# Nanobody replacements at the surface of an SCP2 domain

A helix-borne tyrosine is the only aromatic residue in the site considered here, on an SCP2 domain-containing protein from Candidatus Thorarchaeota.

Target sequence: MTNDEIIAQIRELGKRFDDPKIQRRFKEFNKTLQFVFPDIDMQIYMRIGDAELLEVTEGTTDAEMTVTMDSAVFFRIMDKSESPMAAYQAGKLKTKGEVPDLLKLQKLML

Starting nanobody (VHH) sequence: QVQLQQSGGGLVQAGGSLRLSCAASGRLFSSPWMGWFRQAPGKEREFVGGIYREGGRTTYADSVRGRFTISRDDAKATVYLQMNSLKPEDTAVYYCATLPPSYRNDGFLGLLIWGQGTQVTVSS

Here is the predicted structure of the unmutated complex.
């Protein structure tokens, strides 16, 4: 998996803000999501502001939410061959953050 | 049988106070987190506040910070939402919720377990 492919998939995730239901849920939500892909030693963060993807940047930051998974798991979630809930229950997907923030993350990734 | 039993609520004039209760049965009180949400007619259910079992740390939505307080009574297996300085905008059905007892702190959130809801109406 290349860095460009992962970044493209994160930008694709950001397109979910085109859905009016997602827009309502993320109104006044101004938080940063850190992705960690240990299998390829890659870190990327996305900055979210008022139901928009504002930034996708390689590196680490002080983010309110962190999602950790192998890159292959991320691609299977994005192509819908594996659900985020199944990956979580299998221990393949880990998150950190405040409970209300993680609830919003769950809505974005489903 | 309801696993989270809510009580309290009702009608109050603006500026008044109410206390909501959420009693957890059995193993649900060992959950790492319990919280309160509310839903006004025609709106999405929104976070109000929550409390972590470890350390009792609380967090609140900006709209209620300074007016609402969450506390925990281990002897009664109950979490409370004390609502002061109520405004008509606080009118909603209030729900308590908890994480499953098997929730891991480093994992993705599962489905919340919800109470039945209680109506709070604040008249001007």
């Amino acid at each position: 998996m290349t860095n460009d492919e992962i970044i493209a998939q994160i930008r694709e995730l950001g397109k979910r803000f085109d859905d009016p239901k997602i827009q309502r849920r993320f109104k006044e939500f101004n938080k940063t999501l850190q992705f960690v892909f240990p299998d390829i030693d890659m870190q990327i963060y996305m900055r979210i502001g008022d139901a928009e993807l504002l930034e996708v940047t390689e590196g680490t930051t002080d983010a309110e939410m962190t999602v950790t998974m192998d890159s292959a798991v991320f691609f299977r979630i994005m192509d819908k061959s594996e659900s985020p809930m199944a990956a979580y229950q299998a221990g393949k997907l880990k998150t950190k953050g405040e409970v209300p923030d993680l609830l919003k993350l769950q809505k974005l990734m489903l | 049988q309801v696993q989270l039993q809510q009580s309290g609520g009702g009608l109050v004039q603006a500026g008044g106070s109410l206390r909501l209760s959420c009693a957890a049965s059995g193993r649900l009180f060992s959950s790492p987190w319990m919280g309160w949400f509310r839903q006004a007619p025609g709106k999405e259910r929104e976070f109000v506040g929550g409390i972590y079992r470890e350390g009792g740390r609380t967090t609140y939505a900006d709209s209620v910070r300074g007016r609402f307080t969450i506390s925990r009574d281990d002897a009664k297996a109950t979490v409370y939402l004390q609502m002061n300085s109520l405004k008509p905008e606080d009118t909603a059905v209030y729900y308590c919720a908890t994480l499953p007892p098997s929730y891991r702190n480093d994992g993705f959130l599962g489905l919340l377990i919800w109470g039945q809801g209680t109506q709070v109406t604040v008249s001007s």

All structures and binding effects are computed and would need testing by experiment. Numbering is sequential along each chain, not by an antibody scheme. Each variant is compared with the parent sequence, the best design up to that point.

## Y103L and L111G

In the binder's CDR3, Y103 grazes target Y88 and L111 grazes target M85. Carrying Y103L and L111G, the binder is predicted to improve on the parent sequence, and both are kept. Neither new residue makes steady contact, but binder D106 gains hydrogen bonds to target Y88 and T95, and the binder's R104 backbone bonds to that tyrosine. Smaller side chains may let the loop settle.

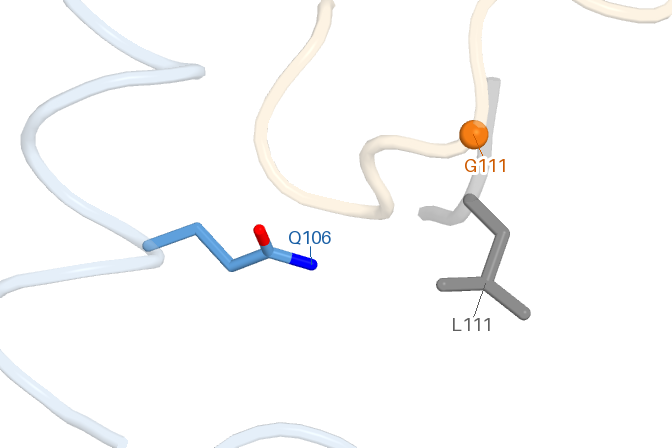
L111G is shown near target Q106, with the old side chain gray, the new residue orange and the target blue. These views use one predicted model apiece and draw its polar contacts as dashes; only those that persist from model to model count as bonds in the text.

## W33F, Y52F and D106K

Binder W33 and Y52 rest against target V99. Y52 also hydrogen-bonds to target E98 and the V99 backbone, as binder D106 does to target Y88 and T95. With W33F, Y52F and D106K, predicted binding is sharply down. No reliable pose emerges, so lost hydrogen bonding is only a possible explanation.

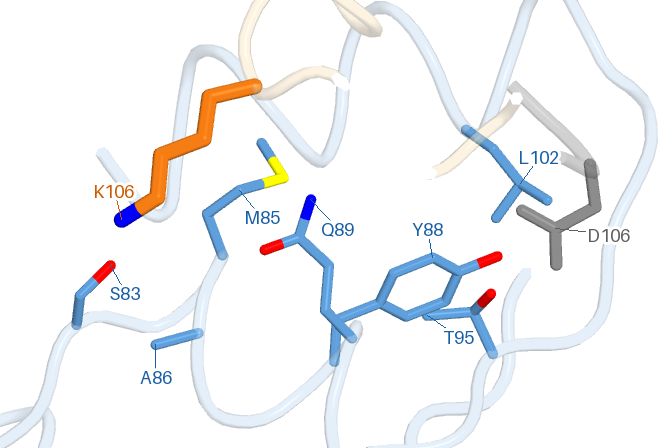
D106K is overlaid on the parent pose near target M85, Y88, T95 and L102.

## D106N and F108E

Binder D106 bonds to target Y88 and T95, while binder F108 lies in a largely hydrophobic patch including target L93, L105 and M109. The D106N/F108E variant's affinity is expected to sink below that of the parent sequence. The binder shifts, and neither new residue holds a contact. Burying a glutamate there is probably costly, although the two replacements are not separated.

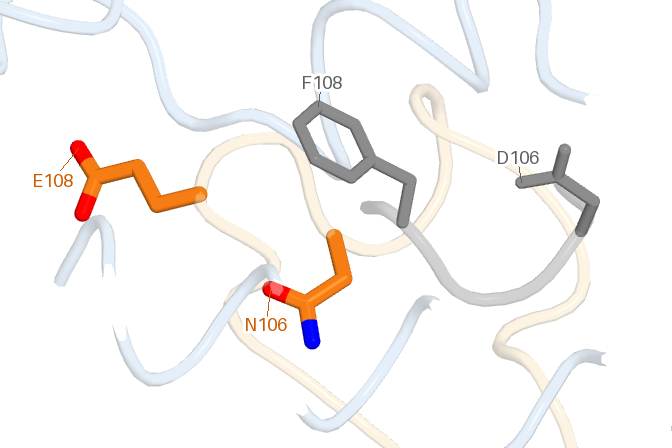
F108E and D106N are shown with the parent overlaid on the new pose and no target residue within range.

## L109V

Binder L109 contacts target M85, Y88 and Q89, and its backbone bonds to target Q106. Carrying L109V, the binder improves in modelled binding, and this becomes the parent sequence. Valine sits against target P84, M85 and Y88, binder G107 gains a backbone bond to target Q106, and binder F108 trades target P84 and Y88 for L110. The shorter hydrophobic side chain appears to reseat its neighbours.

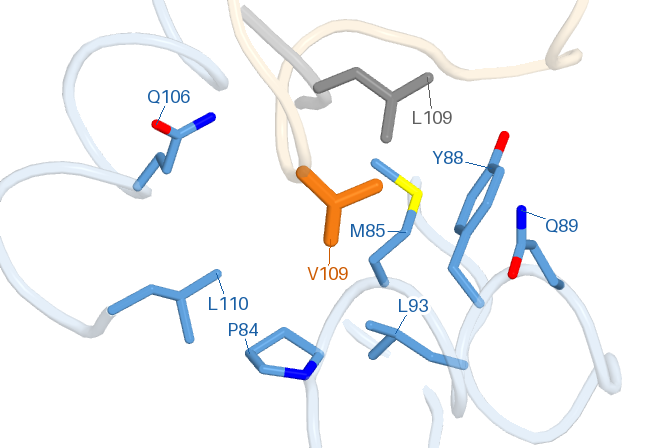
L109V is shown with target P84, M85, Y88, Q89 and Q106.

## N105F, F108K and L112D

Binder N105 brushes target Y88, binder F108 fills the hydrophobic patch, and binder L112 meets target L103. N105F, F108K and L112D send computed binding far below that of the parent sequence. The pose moves, leaving the new phenylalanine and lysine without stable partners and the aspartate with only glancing ones. The added charges plausibly suit this nonpolar surface poorly.

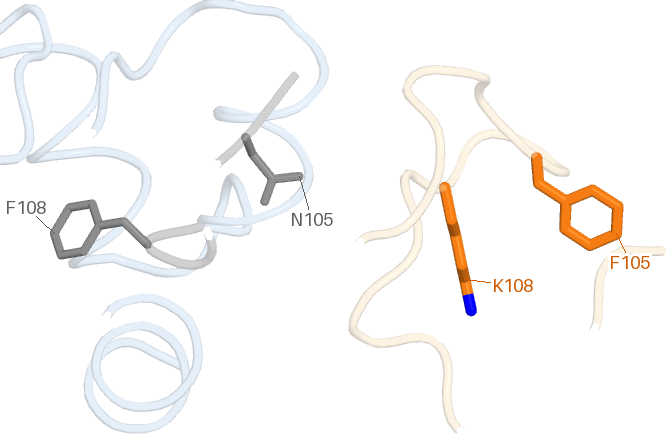
F108K and N105F are shown with the parent overlaid on the new pose and no target residue near enough to draw.

## G107N and F108N

Binder G107 and F108 both bond to target Q106 through their backbones, with the phenyl ring in the patch. The G107N/F108N variant's predicted affinity falls far below that of the parent sequence. Binder N107 bonds instead to the target G97 backbone, and binder N108 contacts only target Y88. A small amide probably cannot replace the ring's packing.

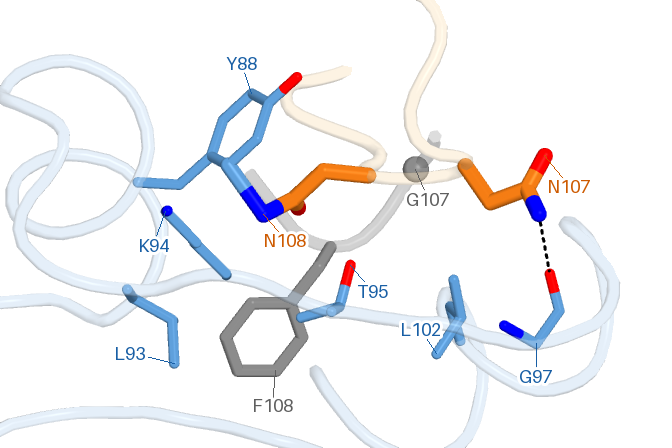
F108N and G107N appear near target Y88, T95 and G97, with the parent overlaid on the new pose.

## Y52E

In CDR2, binder Y52 hydrogen-bonds to target E98 and the V99 backbone. Carrying Y52E alone, the binder is predicted to be severely impaired. The new carboxylate lies close to target E98, suggesting that repulsion compounds the loss of tyrosine's bonds and packing.

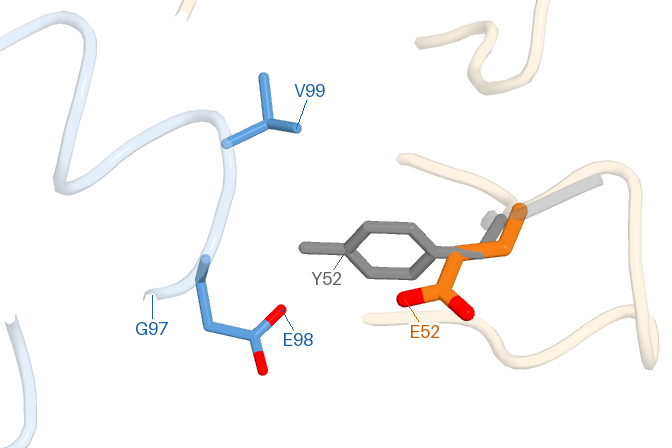
Y52E is shown beside target G97, E98 and V99.

## F108M

Binder F108 touches target L93, T95, L105, Q106, M109 and L110. With F108M on the binder, modelled binding is steeply down against the parent sequence. Methionine contacts only target Y88, and binder G107 loses its bond to target Q106. Hydrophobicity alone seems insufficient, and the ring's broad, rigid shape probably matters.

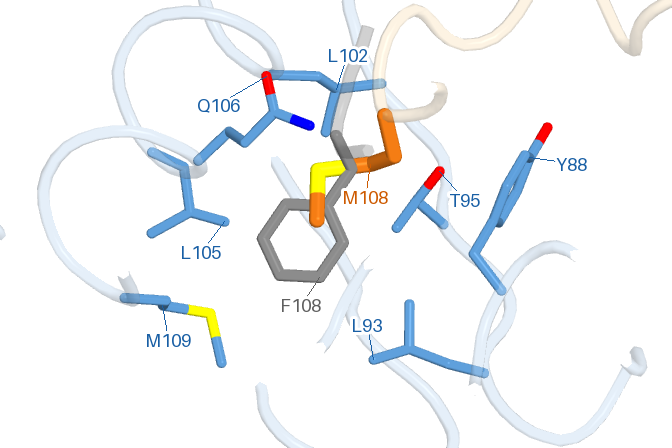
F108M is shown with target Y88, L93, L105, Q106 and M109.

## G107L

Binder G107 has no side chain and holds target Q106 through its backbone. The G107L variant's affinity is expected to drop far below that of the parent sequence. In a shifted pose, the leucine backbone bonds to target T95, which loses its bond to binder D106 and its packing with binder F108. The original loop arrangement may lack room for a side chain.

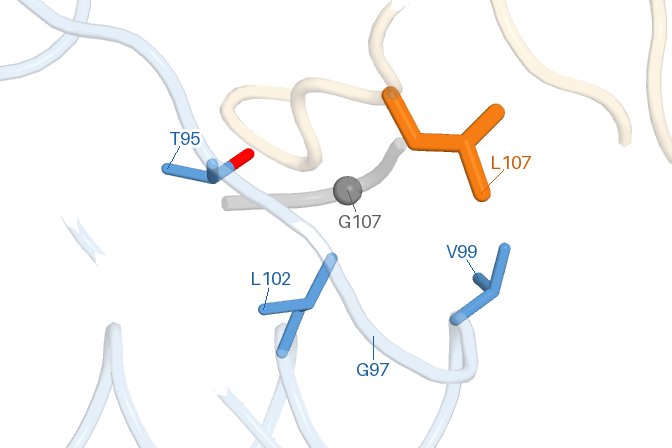
G107L appears near target T95, G97, V99 and L102, with the parent overlaid on the new pose.

## T59V, D106F and F108M

Binder T59, in CDR2, skims target E98, binder D106 bonds to target T95, and binder F108 occupies the patch. Carrying T59V, D106F and F108M, the binder is greatly weakened in the prediction. Valine meets target E98 and the new phenylalanine meets target V99, but methionine only grazes target M85. These contacts apparently cannot offset F108M, which is damaging by itself.

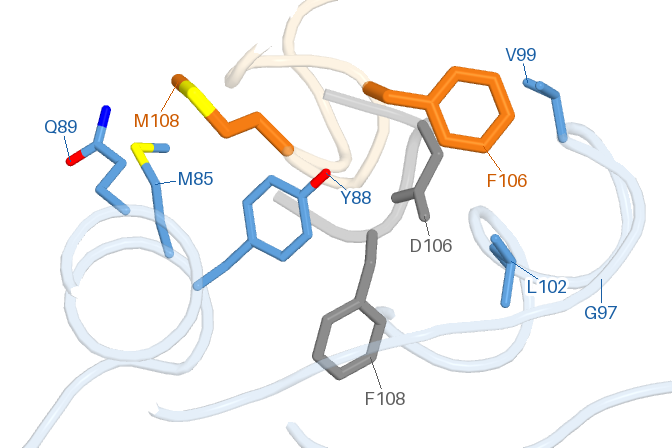
F108M and D106F appear near target M85, Y88 and V99, with the parent overlaid on the new pose.

## G107I, F108V and G110L

The backbones of binder G107, F108 and G110 all bond to target Q106. G107I, F108V and G110L bring computed binding sharply down. The binder moves: the isoleucine backbone bonds to target Y88, valine scarcely reaches that tyrosine, and leucine rests on target M85. Crowding the loop and removing its ring may both contribute.

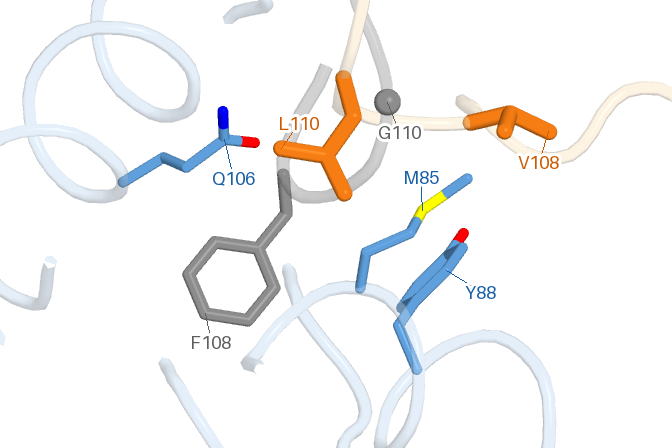
F108V and G110L appear near target M85, Y88 and Q106, with the parent overlaid on the new pose.

## L99N, G107Q and L112Y

Binder L99 and L112 lie against target V99 and L103, respectively, while binder G107 bonds to target Q106. The L99N/G107Q/L112Y variant's predicted affinity sinks far below that of the parent sequence. The pose is too uncertain for contacts to explain this, though losing the glycine may contribute.

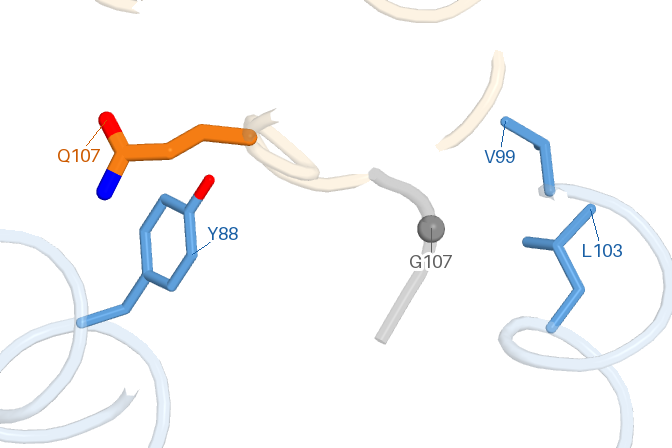
G107Q is overlaid on the parent pose near target Y88, V99 and L103.

## G107F

Binder G107 bonds to target Q106, next to the binder's F108 ring. Carrying G107F, the binder is impaired in modelled binding. The new ring reaches target V99, L102 and L103, and its backbone bonds to target T95, but binder D106 loses its own bond there. Extra hydrophobic packing may explain why the penalty is smaller than with leucine.

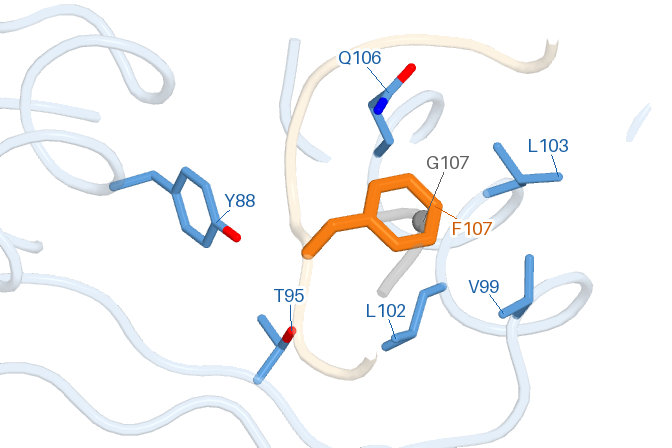
G107F appears near target T95, V99, L102 and L103, with the parent overlaid on the new pose.

## S102E, D106N and L112S

Binder S102 has no steady partner, binder D106 bonds to target T95 and touches target L102, and binder L112 meets target L103. With S102E, D106N and L112S, predicted binding is up, and all three enter the parent sequence. Asparagine keeps the hydrogen bond and nestles against target Y88 and T95, while glutamate and serine only brush the target.

Binder F37, Y52 and L103 gain packing with target L103, E98 and Y88, respectively, although binder F108 and G110 lose their backbone bonds to target Q106. A neutral amide may tolerate burial better than aspartate when binder F108 is present, but no single replacement can be credited.

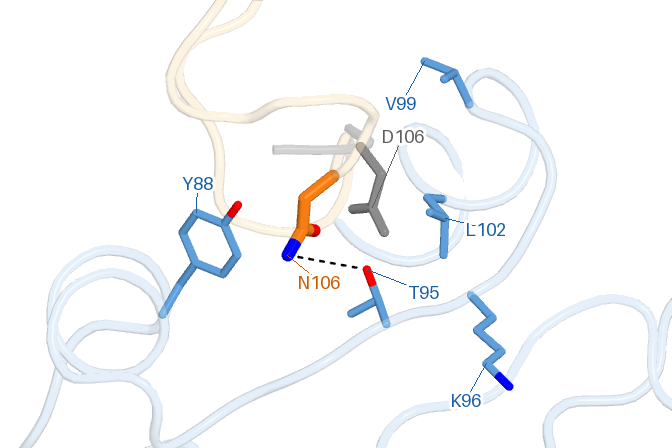
D106N is shown with target Y88, T95 and L102.

## G107R, G110D and G111M

Binder G107 bonds to target Q106, while binder G110 and G111 lightly touch target M85. The G107R/G110D/G111M variant's affinity is computed to fall far below that of the parent sequence. The pose changes, arginine merely grazes target Y88, and the other two hold no contact. The loop probably depends on glycine's compactness or flexibility at one or more of these positions.

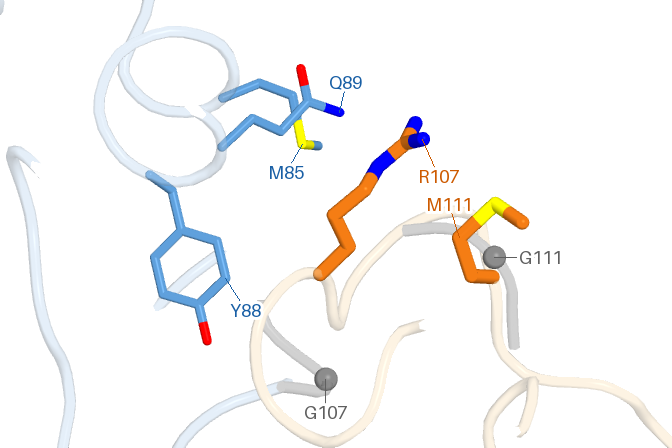
G107R and G111M appear near target M85, Y88 and Q89, with the parent overlaid on the new pose.

## F108P

Binder F108 spans the hydrophobic patch, now including target L102. With F108P on the binder, expected binding is heavily down against the parent sequence. Proline reaches only target V99 and L102, and binder V109 loses contact with target M85. Proline likely leaves the patch underfilled while constraining the backbone.

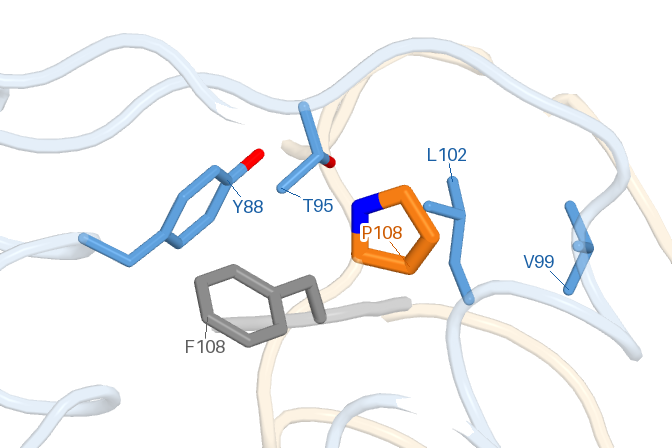
F108P appears near target Y88, T95, V99 and L102, with the parent overlaid on the new pose.

## The design with S102E, Y103L, D106N, L109V, L111G and L112S

The best design carries these six CDR3 replacements and is predicted to bind far better than the start, with a confidently modelled interface.

Final sequence: QVQLQQSGGGLVQAGGSLRLSCAASGRLFSSPWMGWFRQAPGKEREFVGGIYREGGRTTYADSVRGRFTISRDDAKATVYLQMNSLKPEDTAVYYCATLPPELRNNGFVGGSIWGQGTQVTVSS

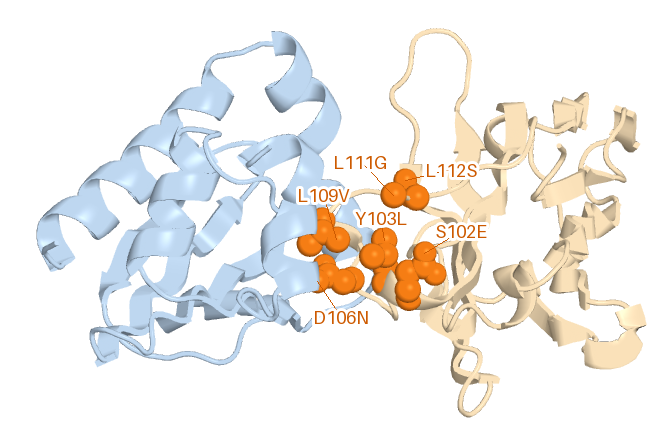
The final complex shows the target in pale blue and the binder in pale orange, with side chains that differ from the start as orange spheres.

The predictions favor phenylalanine at binder position 108, against target L93, L102, L105, M109 and L110, preceded by glycine at 107, whose backbone bonds to target Q106. Every variant altering either fares worse. Around this pair, they favor a small hydrogen-bonding side chain at binder 106 for target T95, and a compact valine at binder 109 for target P84, M85 and Y88. Smaller residues at binder 103, 111 and 112 are supported only in combination.

Outside CDR3, the models favor binder Y52 facing target E98 and V99. Binder W33, F37 and F47 cover target V99, P100 and L103, while salt bridges join binder R57 to target E98 and binder E44 to target R24 and R25, though none of these five binder positions is tested alone.

The predictions disfavor an acid at binder 52, a side chain at 107, and a charged, polar or aliphatic substitute for the ring at 108.